# Fitting a nanobody to a bacterial YlxR domain

A glutamate projects from a helix of the target, a bacterial YlxR domain-containing protein, and the starting nanobody surrounds it with polar groups. Every structure here is computed, and every effect on binding is estimated from those models rather than measured.

Target sequence: MRIQEVVLIVKTKKVPQRSCVGCGLKTDKKSLVRIVKTPNGEIILDRTGKQPGRGVYICSKGECLTAAIKKKAIERALSCKISDDILVELNCAINDKNDQ

Starting nanobody: QLQLVESGGGLVQAGGSLRLSCTASGFTRYMGWFRQGPGKEREFVASIARSSGKTYYADSVKGRFTISRDNAKNTLYLQMNSLKSEDTAVYYCAARKGISFGPPKEESDFPYWGKGTRVTVSS

The two are predicted to dock like this:
């Protein structure tokens, strides 16, 4: 008695892709951290992807945030000016796994 | 939602010290202290960032007050030394969940507020 091979038709998943504004890597958005300007003007790290507002994506590495800061990519995308003190806090936060 | 509860207020002689505490019920990115003296508008005292620990002080308290936080306990502190009668006020804990565009020194930077704790400095 032969074992019949069950052929599952697996459709290619449409996984939304985004580019890291620091290094340019295009990958699944689930692999990136979203920086969001909320409607009330707050800049937050959005690890869930569910926060309302305009956002950019970066790798969860500090060097990608540093690169994005140096080329003003975050400020251009979010139409804001970010002080050095805020950039330091954002850099510390992106490396903190307990930052929710 | 986010709740802030201050404690540690009381009566103290001029030149004395007092430590205020504020416990937050959840995550905060920035926490700070404001105060309102008799007949005055509420004014900024100090604030602190969660991850970097960057601090900001009003000029009137620099060198006398020290703000700190314990993120594991969701607790904010204000160590007040060399107290003066002009420090008499209701002290309010304030918090923000997100990062603002500038240093968080204005009432409008803080959506969440405690009910305050009274500090009286006697001469």
């Amino acid at each position: 008695m032969r074992i019949q091979e069950v052929v599952l038709i697996v459709k290619t998943k449409k996984v939304p892709q985004r580019s890291c504004v620091g290094c340019g890597l295009k990958t699944d958005k689930k692999s990136l951290v979203r920086i969001v300007k909320t409607p009330n003007g707050e800049i937050i790290l959005d690890r869930t992807g569910k926060q309302p507002g305009r956002g950019v994506y970066i790798c969860s590495k500090g060097e990608c945030l540093t690169a994005a800061i140096k080329k003003k990519a975050i400020e251009r995308a979010l139409s804001c000016k970010i002080s050095d003190d805020i950039l330091v806090e954002l850099n510390c936060a992106i490396n903190d796994k307990n930052d929710q | 939602q986010l709740q802030l509860v201050e404690s540690g207020g009381g009566l103290v002689q001029a030149g004395g010290s007092l430590r205020l505490s504020c416990t937050a019920s959840g995550f905060t990115r920035y926490m700070g202290w404001f105060r309102q003296g008799p007949g005055k508008e509420r004014e900024f005292v100090a604030s602190i960032a969660r991850s970097s620990g960057k601090t900001y002080y009003a000029d009137s308290v620099k060198g006398r007050f020290t703000i700190s936080r314990d993120n594991a306990k969701n607790t904010l502190y204000l160590q007040m030394n060399s107290l003066k009668s002009e420090d008499t006020a209701v002290y309010y804990c304030a918090a923000r969940k997100g990062i603002s565009f500038g240093p968080p020194k204005e009432e409008s930077d803080f959506p969440y507020w405690g009910k305050g704790t009274r500090v009286t400095v006697s001469s």

Numbering is sequential along each chain, not by an antibody scheme. The glutamate is target Glu89. It forms a salt bridge with binder Arg29 in the first binding loop, CDR1, and hydrogen bonds with Ser51 and Ser52 in CDR2. In CDR3, binder Ile99 pairs its backbone with that of target Ile43, on a strand. Each step makes one replacement in the incumbent, the best design so far.

## 1. Arg50→Asn

What happens when Arg50→Asn removes a positive charge from CDR2?

Prediction: Binding is weaker in the model, and the starting design stays. Arg50 only grazes target Glu89, and asparagine finds no steady partner. Elsewhere, Glu89 loses its salt bridge with binder Arg29 and its hydrogen bond from the Ser51 backbone, although binder Arg96 gains one to the backbone of target Gly41. Arg50 may help position the residues around the glutamate.

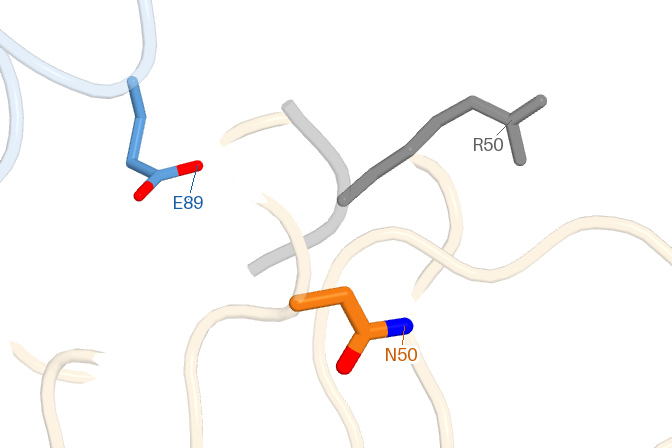
Arg50→Asn is shown with target Glu89, the old side chain in gray, the new in orange and the target in blue. These views use one predicted model apiece and draw its polar contacts as dashes; the text follows the consensus of the predictions, so the two can differ.

## 2. Arg29→Leu

How does Arg29→Leu, a hydrophobic replacement in CDR1, fare?

Prediction: Predicted affinity falls sharply, so arginine is kept. It forms salt bridges with target Glu89 and Asp99, whereas the leucine variant cannot be placed reliably on the target. These acidic residues probably call for a long, positively charged partner.

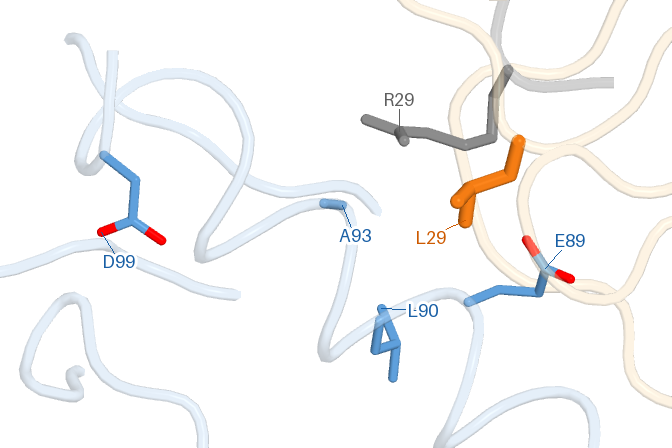
Arg29→Leu is shown with target Glu89, Leu90, Ala93 and Asp99.

## 3. Ser51→Pro

What does Ser51→Pro do in CDR2?

Prediction: Predicted binding is far weaker, and serine stays. Ser51 hydrogen-bonds to target Glu89 through its backbone and side chain, and rests against Cys92 and Ala93. With proline, no convincing complex emerges. Proline lacks the amide hydrogen and restricts the backbone, either of which could disrupt the loop's hold.

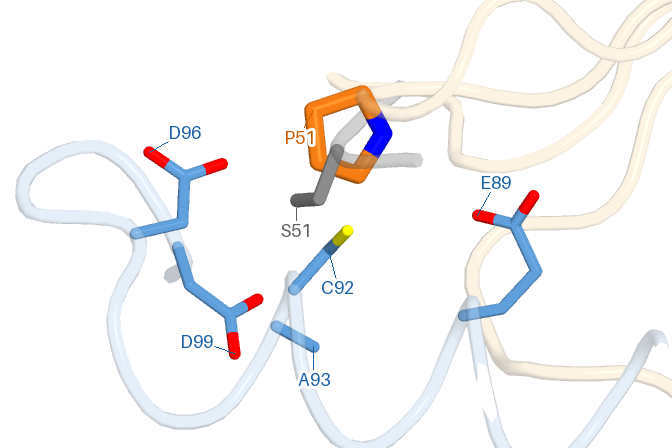
Ser51→Pro appears with target Glu89, Cys92, Ala93, Asp96 and Asp99.

## 4. Phe101→Ile

What follows when Phe101→Ile trades a ring for a branched chain in CDR3?

Prediction: Predicted affinity rises, making this variant the incumbent. Phenylalanine lies against target Lys37, Ile43 and Cys80. Isoleucine keeps only Cys80 of these, but adds a backbone-to-backbone hydrogen bond with target Ser83. Binder Tyr30 also meets target Ile86 and Glu89, while binder Ser52 leaves Val88. The smaller side chain may let CDR3 settle along the target's loop.

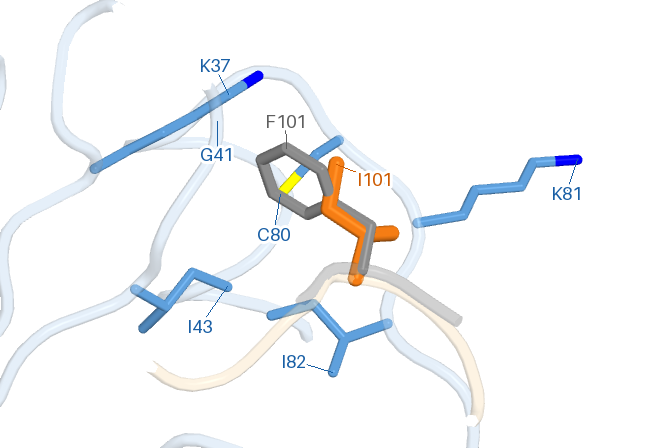
Phe101→Ile is shown with target Lys37, Gly41, Ile43, Cys80, Lys81 and Ile82.

## 5. Ser52→Phe

With Ile101 in place, what is the effect of Ser52→Phe in CDR2?

Prediction: Predicted affinity is lower, and the incumbent stands. The backbone and side-chain hydrogen bonds from Ser52 to target Glu89 give way to a contact with Cys92. Binder Ile101 gains some packing, while Ser51 and Ile99 lose some. The ring apparently cannot make up for the lost bonds to the glutamate.

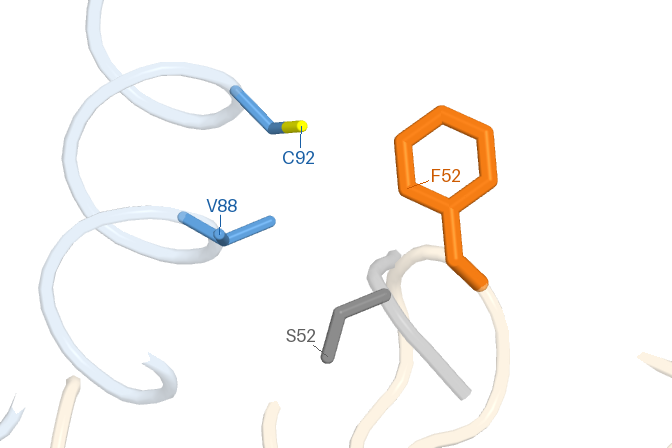
Ser52→Phe is shown with target Val88 and Cys92, the old binder superimposed on the new pose.

## 6. Ser51→Tyr

How does the same loop respond to Ser51→Tyr?

Prediction: The replacement weakens predicted binding and is dropped. Tyrosine keeps the backbone bond to target Glu89 and reaches Asp96 and Asp99 with new hydrogen bonds. However, Glu89 loses the serine hydroxyl, its salt bridge with binder Arg29 and its contact with binder Tyr30. The bulky ring seems to gain its contacts at its neighbours' expense.

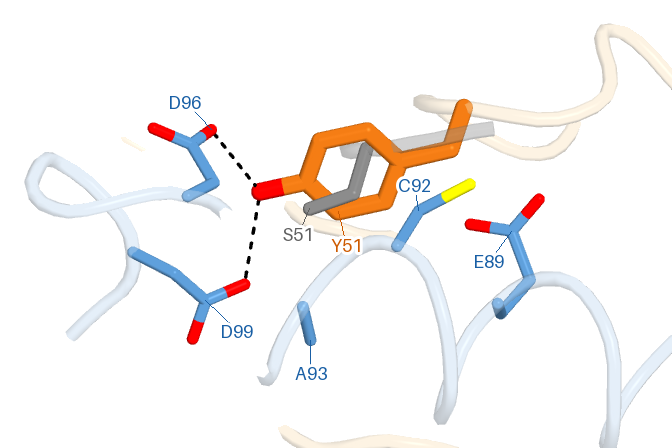
Ser51→Tyr appears with target Glu89, Cys92, Ala93, Asp96 and Asp99.

## 7. Ser52→His

What does a polar ring, introduced by Ser52→His, do to CDR2?

Prediction: Predicted affinity falls steeply, and serine remains. The variant has no dependable docked position, so its contacts cannot be compared. Although histidine can form hydrogen bonds, it is probably, like phenylalanine, too large to reproduce serine's close approach to target Glu89. Why it fares worse than phenylalanine is unclear.

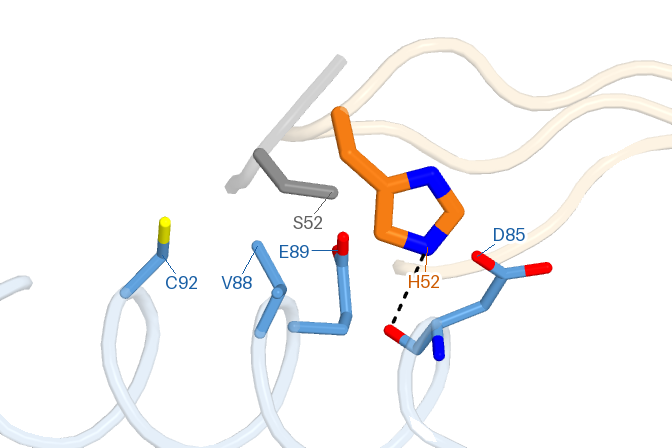
Ser52→His is shown with target Asp85, Val88, Glu89 and Cys92.

## 8. Lys54→Ile

Further along CDR2, what comes of Lys54→Ile?

Prediction: Predicted binding is stronger, and Ile54 joins Ile101 in the incumbent. Lysine touches target Asp85 without forming a salt bridge, so its charge may contribute little. Isoleucine keeps that contact and adds Val88, a turn along the helix, although binder Ser51 loses its side-chain bond to Glu89. A shorter, less flexible side chain may sit more easily on this surface.

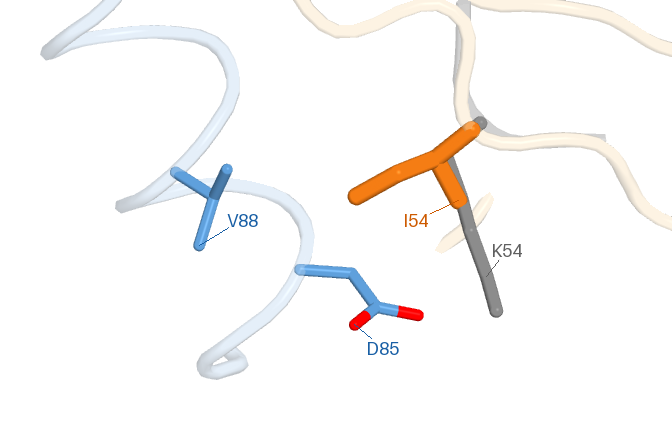
Lys54→Ile is shown with target Asp85 and Val88.

## 9. Gly98→Thr

What happens when Gly98→Thr adds a side chain to CDR3?

Prediction: Predicted affinity is about the same, so glycine stays. Glycine only skims the target strand from Glu42 to Ile44. Threonine hydrogen-bonds to Glu42 and leans on Ile44, but binder Tyr30 loses contact with target Glu89, as does binder Ile99 with target Ile86. The gains and losses may cancel.

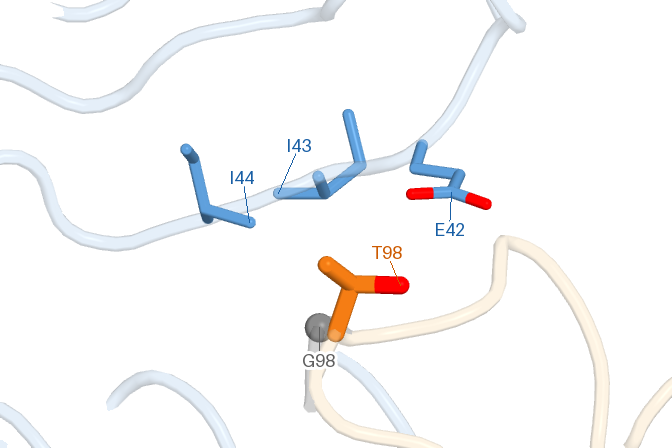
Gly98→Thr appears with target Glu42, Ile43 and Ile44.

## 10. Ser51→Ala

What is the effect of removing a CDR2 hydroxyl with Ser51→Ala?

Prediction: Predicted binding hardly changes, and the incumbent is retained. Its serine already lacks the side-chain bond to target Glu89. Alanine preserves the backbone bond and the contacts with target Cys92 and Ala93, and binder Ser52 now also touches Cys92. Taken with proline and tyrosine, this suggests that small size and a free backbone amide matter most here.

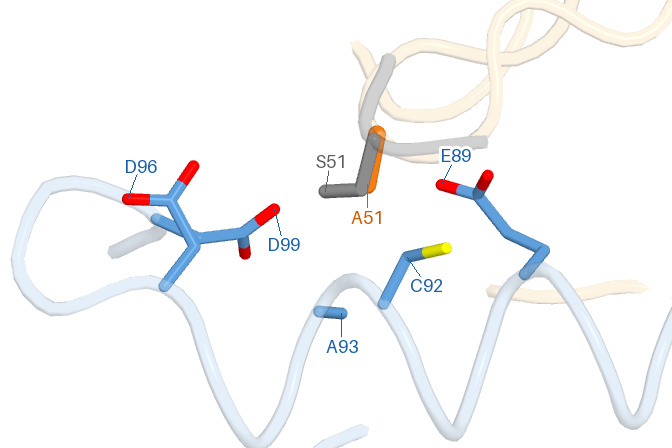
Ser51→Ala is shown with target Glu89, Cys92, Ala93, Asp96 and Asp99.

## 11. Ser100→Pro

What does Ser100→Pro do in CDR3?

Prediction: Predicted affinity is higher, and Pro100 is carried forward. Serine scarcely reaches target Ile86, whereas the proline ring rests against it, taking over a contact from binder Ile99. Binder Ser51 also regains its side-chain bond to target Glu89. Proline plausibly offers Ile86 a nonpolar surface while stiffening the loop between the backbone bonds made by Ile99 and Ile101.

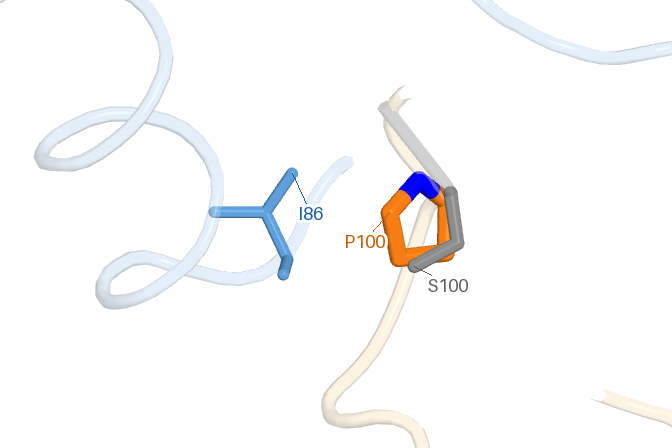
Ser100→Pro is shown with target Ile86.

## 12. Gly98→Thr

How does Gly98→Thr fare now that the loop contains Pro100?

Prediction: Predicted affinity again holds level, and glycine is kept. Threonine makes the same contacts with target Glu42 and Ile44, this time without losses elsewhere, and binder Ser51 gains a hydrogen bond to target Asp99. The contacts do not explain the lack of benefit, which casts doubt on cancellation as the reason in step 9.

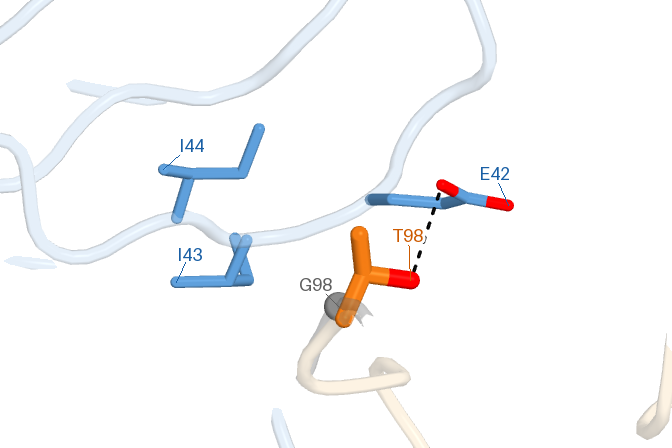
Gly98→Thr is shown with target Glu42, Ile43 and Ile44.

## 13. Gly53→Asn

What follows from Gly53→Asn in CDR2?

Prediction: There is no clear change in predicted binding, so the incumbent stays. Both residues make only glancing contact with target Glu89. Asparagine often tolerates the backbone shapes that glycine adopts, which may let it fit without adding to the interface.

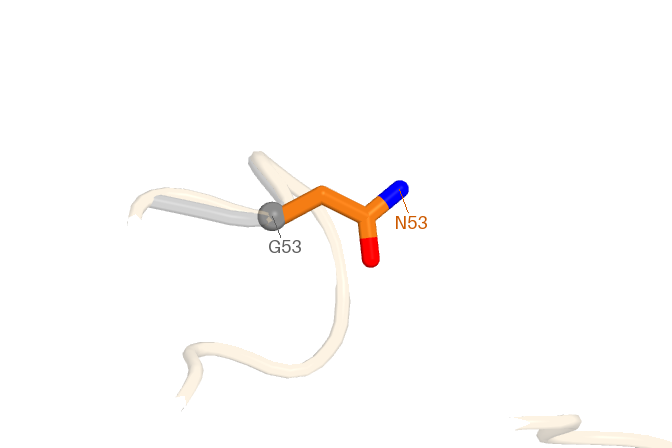
Gly53→Asn is shown with no target residue near enough to draw.

## 14. Ile54→Thr

How does the smaller, more polar side chain of Ile54→Thr compare?

Prediction: Predicted affinity is similar, and isoleucine remains. Threonine keeps the contact with target Asp85 but loses Val88. The gain in step 8 may therefore owe less to Val88 than to exchanging a long, charged lysine for a neutral, β-branched residue.

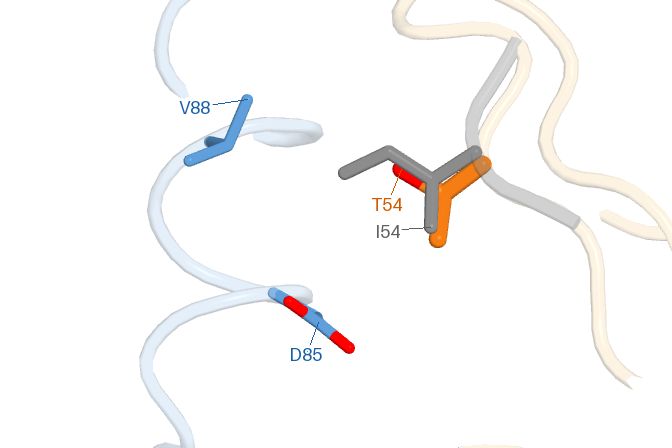
Ile54→Thr appears with target Asp85 and Val88.

## 15. Phe27→His

What happens when Phe27→His swaps one ring for another in CDR1?

Prediction: Predicted binding is essentially unchanged, and phenylalanine stays. It lies against Asp99 and Gln100 at the end of the target chain, which histidine only brushes. Binder Ser51 meanwhile gains a hydrogen bond to Asp99. That bond may compensate, or packing against this tail may count for little.

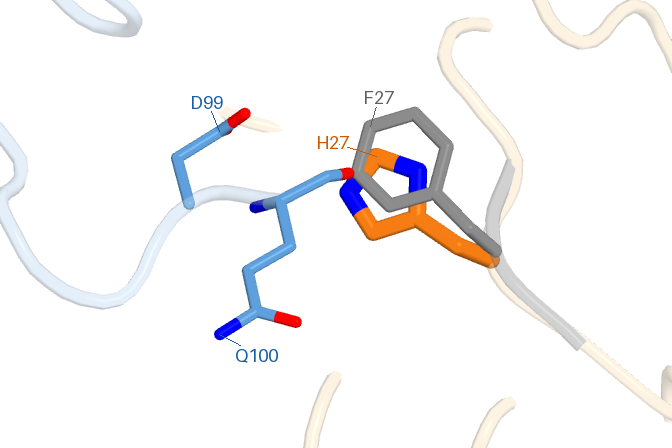
Phe27→His is shown with target Asp99 and Gln100.

## 16. Ile101→Tyr

How does CDR3 respond to Ile101→Tyr?

Prediction: Predicted affinity is much lower, and isoleucine is retained. The nanobody docks differently: the contact with target Cys80 and the backbone bond with Ser83 disappear, and tyrosine instead meets target Val33, Leu45, Asp46 and Arg47. Since phenylalanine also trails isoleucine, the original site may accommodate a ring poorly, and a hydroxyl-bearing ring worse still.

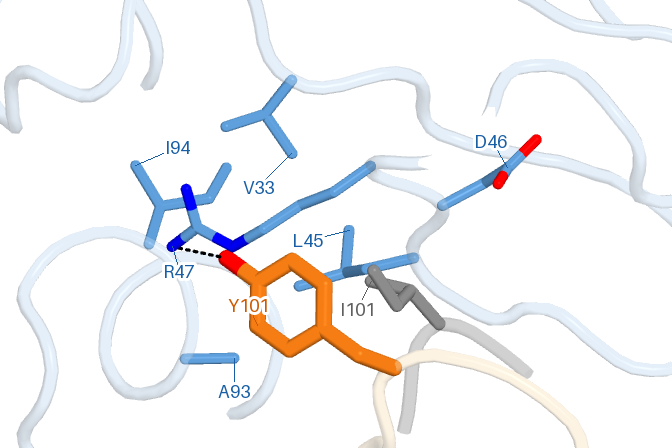
Ile101→Tyr is shown with target Val33, Leu45, Asp46, Arg47, Ala93 and Ile94, the old binder superimposed on the new pose.

## What the target wants

The best design combines Phe101→Ile, Lys54→Ile and Ser100→Pro. Its predicted binding is far stronger than that of the start, and its interface is modelled with confidence.

Final nanobody: QLQLVESGGGLVQAGGSLRLSCTASGFTRYMGWFRQGPGKEREFVASIARSSGITYYADSVKGRFTISRDNAKNTLYLQMNSLKSEDTAVYYCAARKGIPIGPPKEESDFPYWGKGTRVTVSS

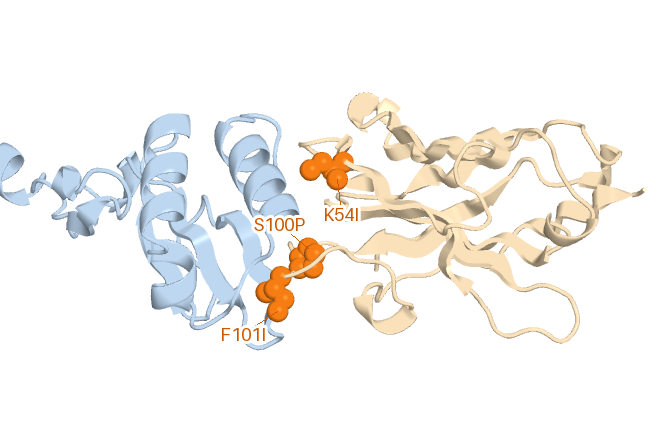
The whole final complex is shown with the target in pale blue, the binder in pale orange and the side chains that differ from the start as orange spheres.

On the target's helix, the predictions favor a close polar fit around Glu89. The binder supplies it with arginine at 29, a small residue with a free backbone amide at 51 and serine at 52, probably supported by Arg50. At binder position 54, a neutral, β-branched residue, isoleucine or threonine, suits the surface by target Asp85.

In CDR3, the predictions favor compact nonpolar side chains combined with backbone pairing: binder Ile99 on target Ile43, Pro100 against Ile86, and Ile101 against Cys80 with its backbone bonded to Ser83. The replacements tried at binder positions 27, 53 and 98 make little difference. The changes to avoid, according to the models, are losing the arginine at 29 or 50, placing proline at 51, and putting aromatic rings at 51, 52 or 101.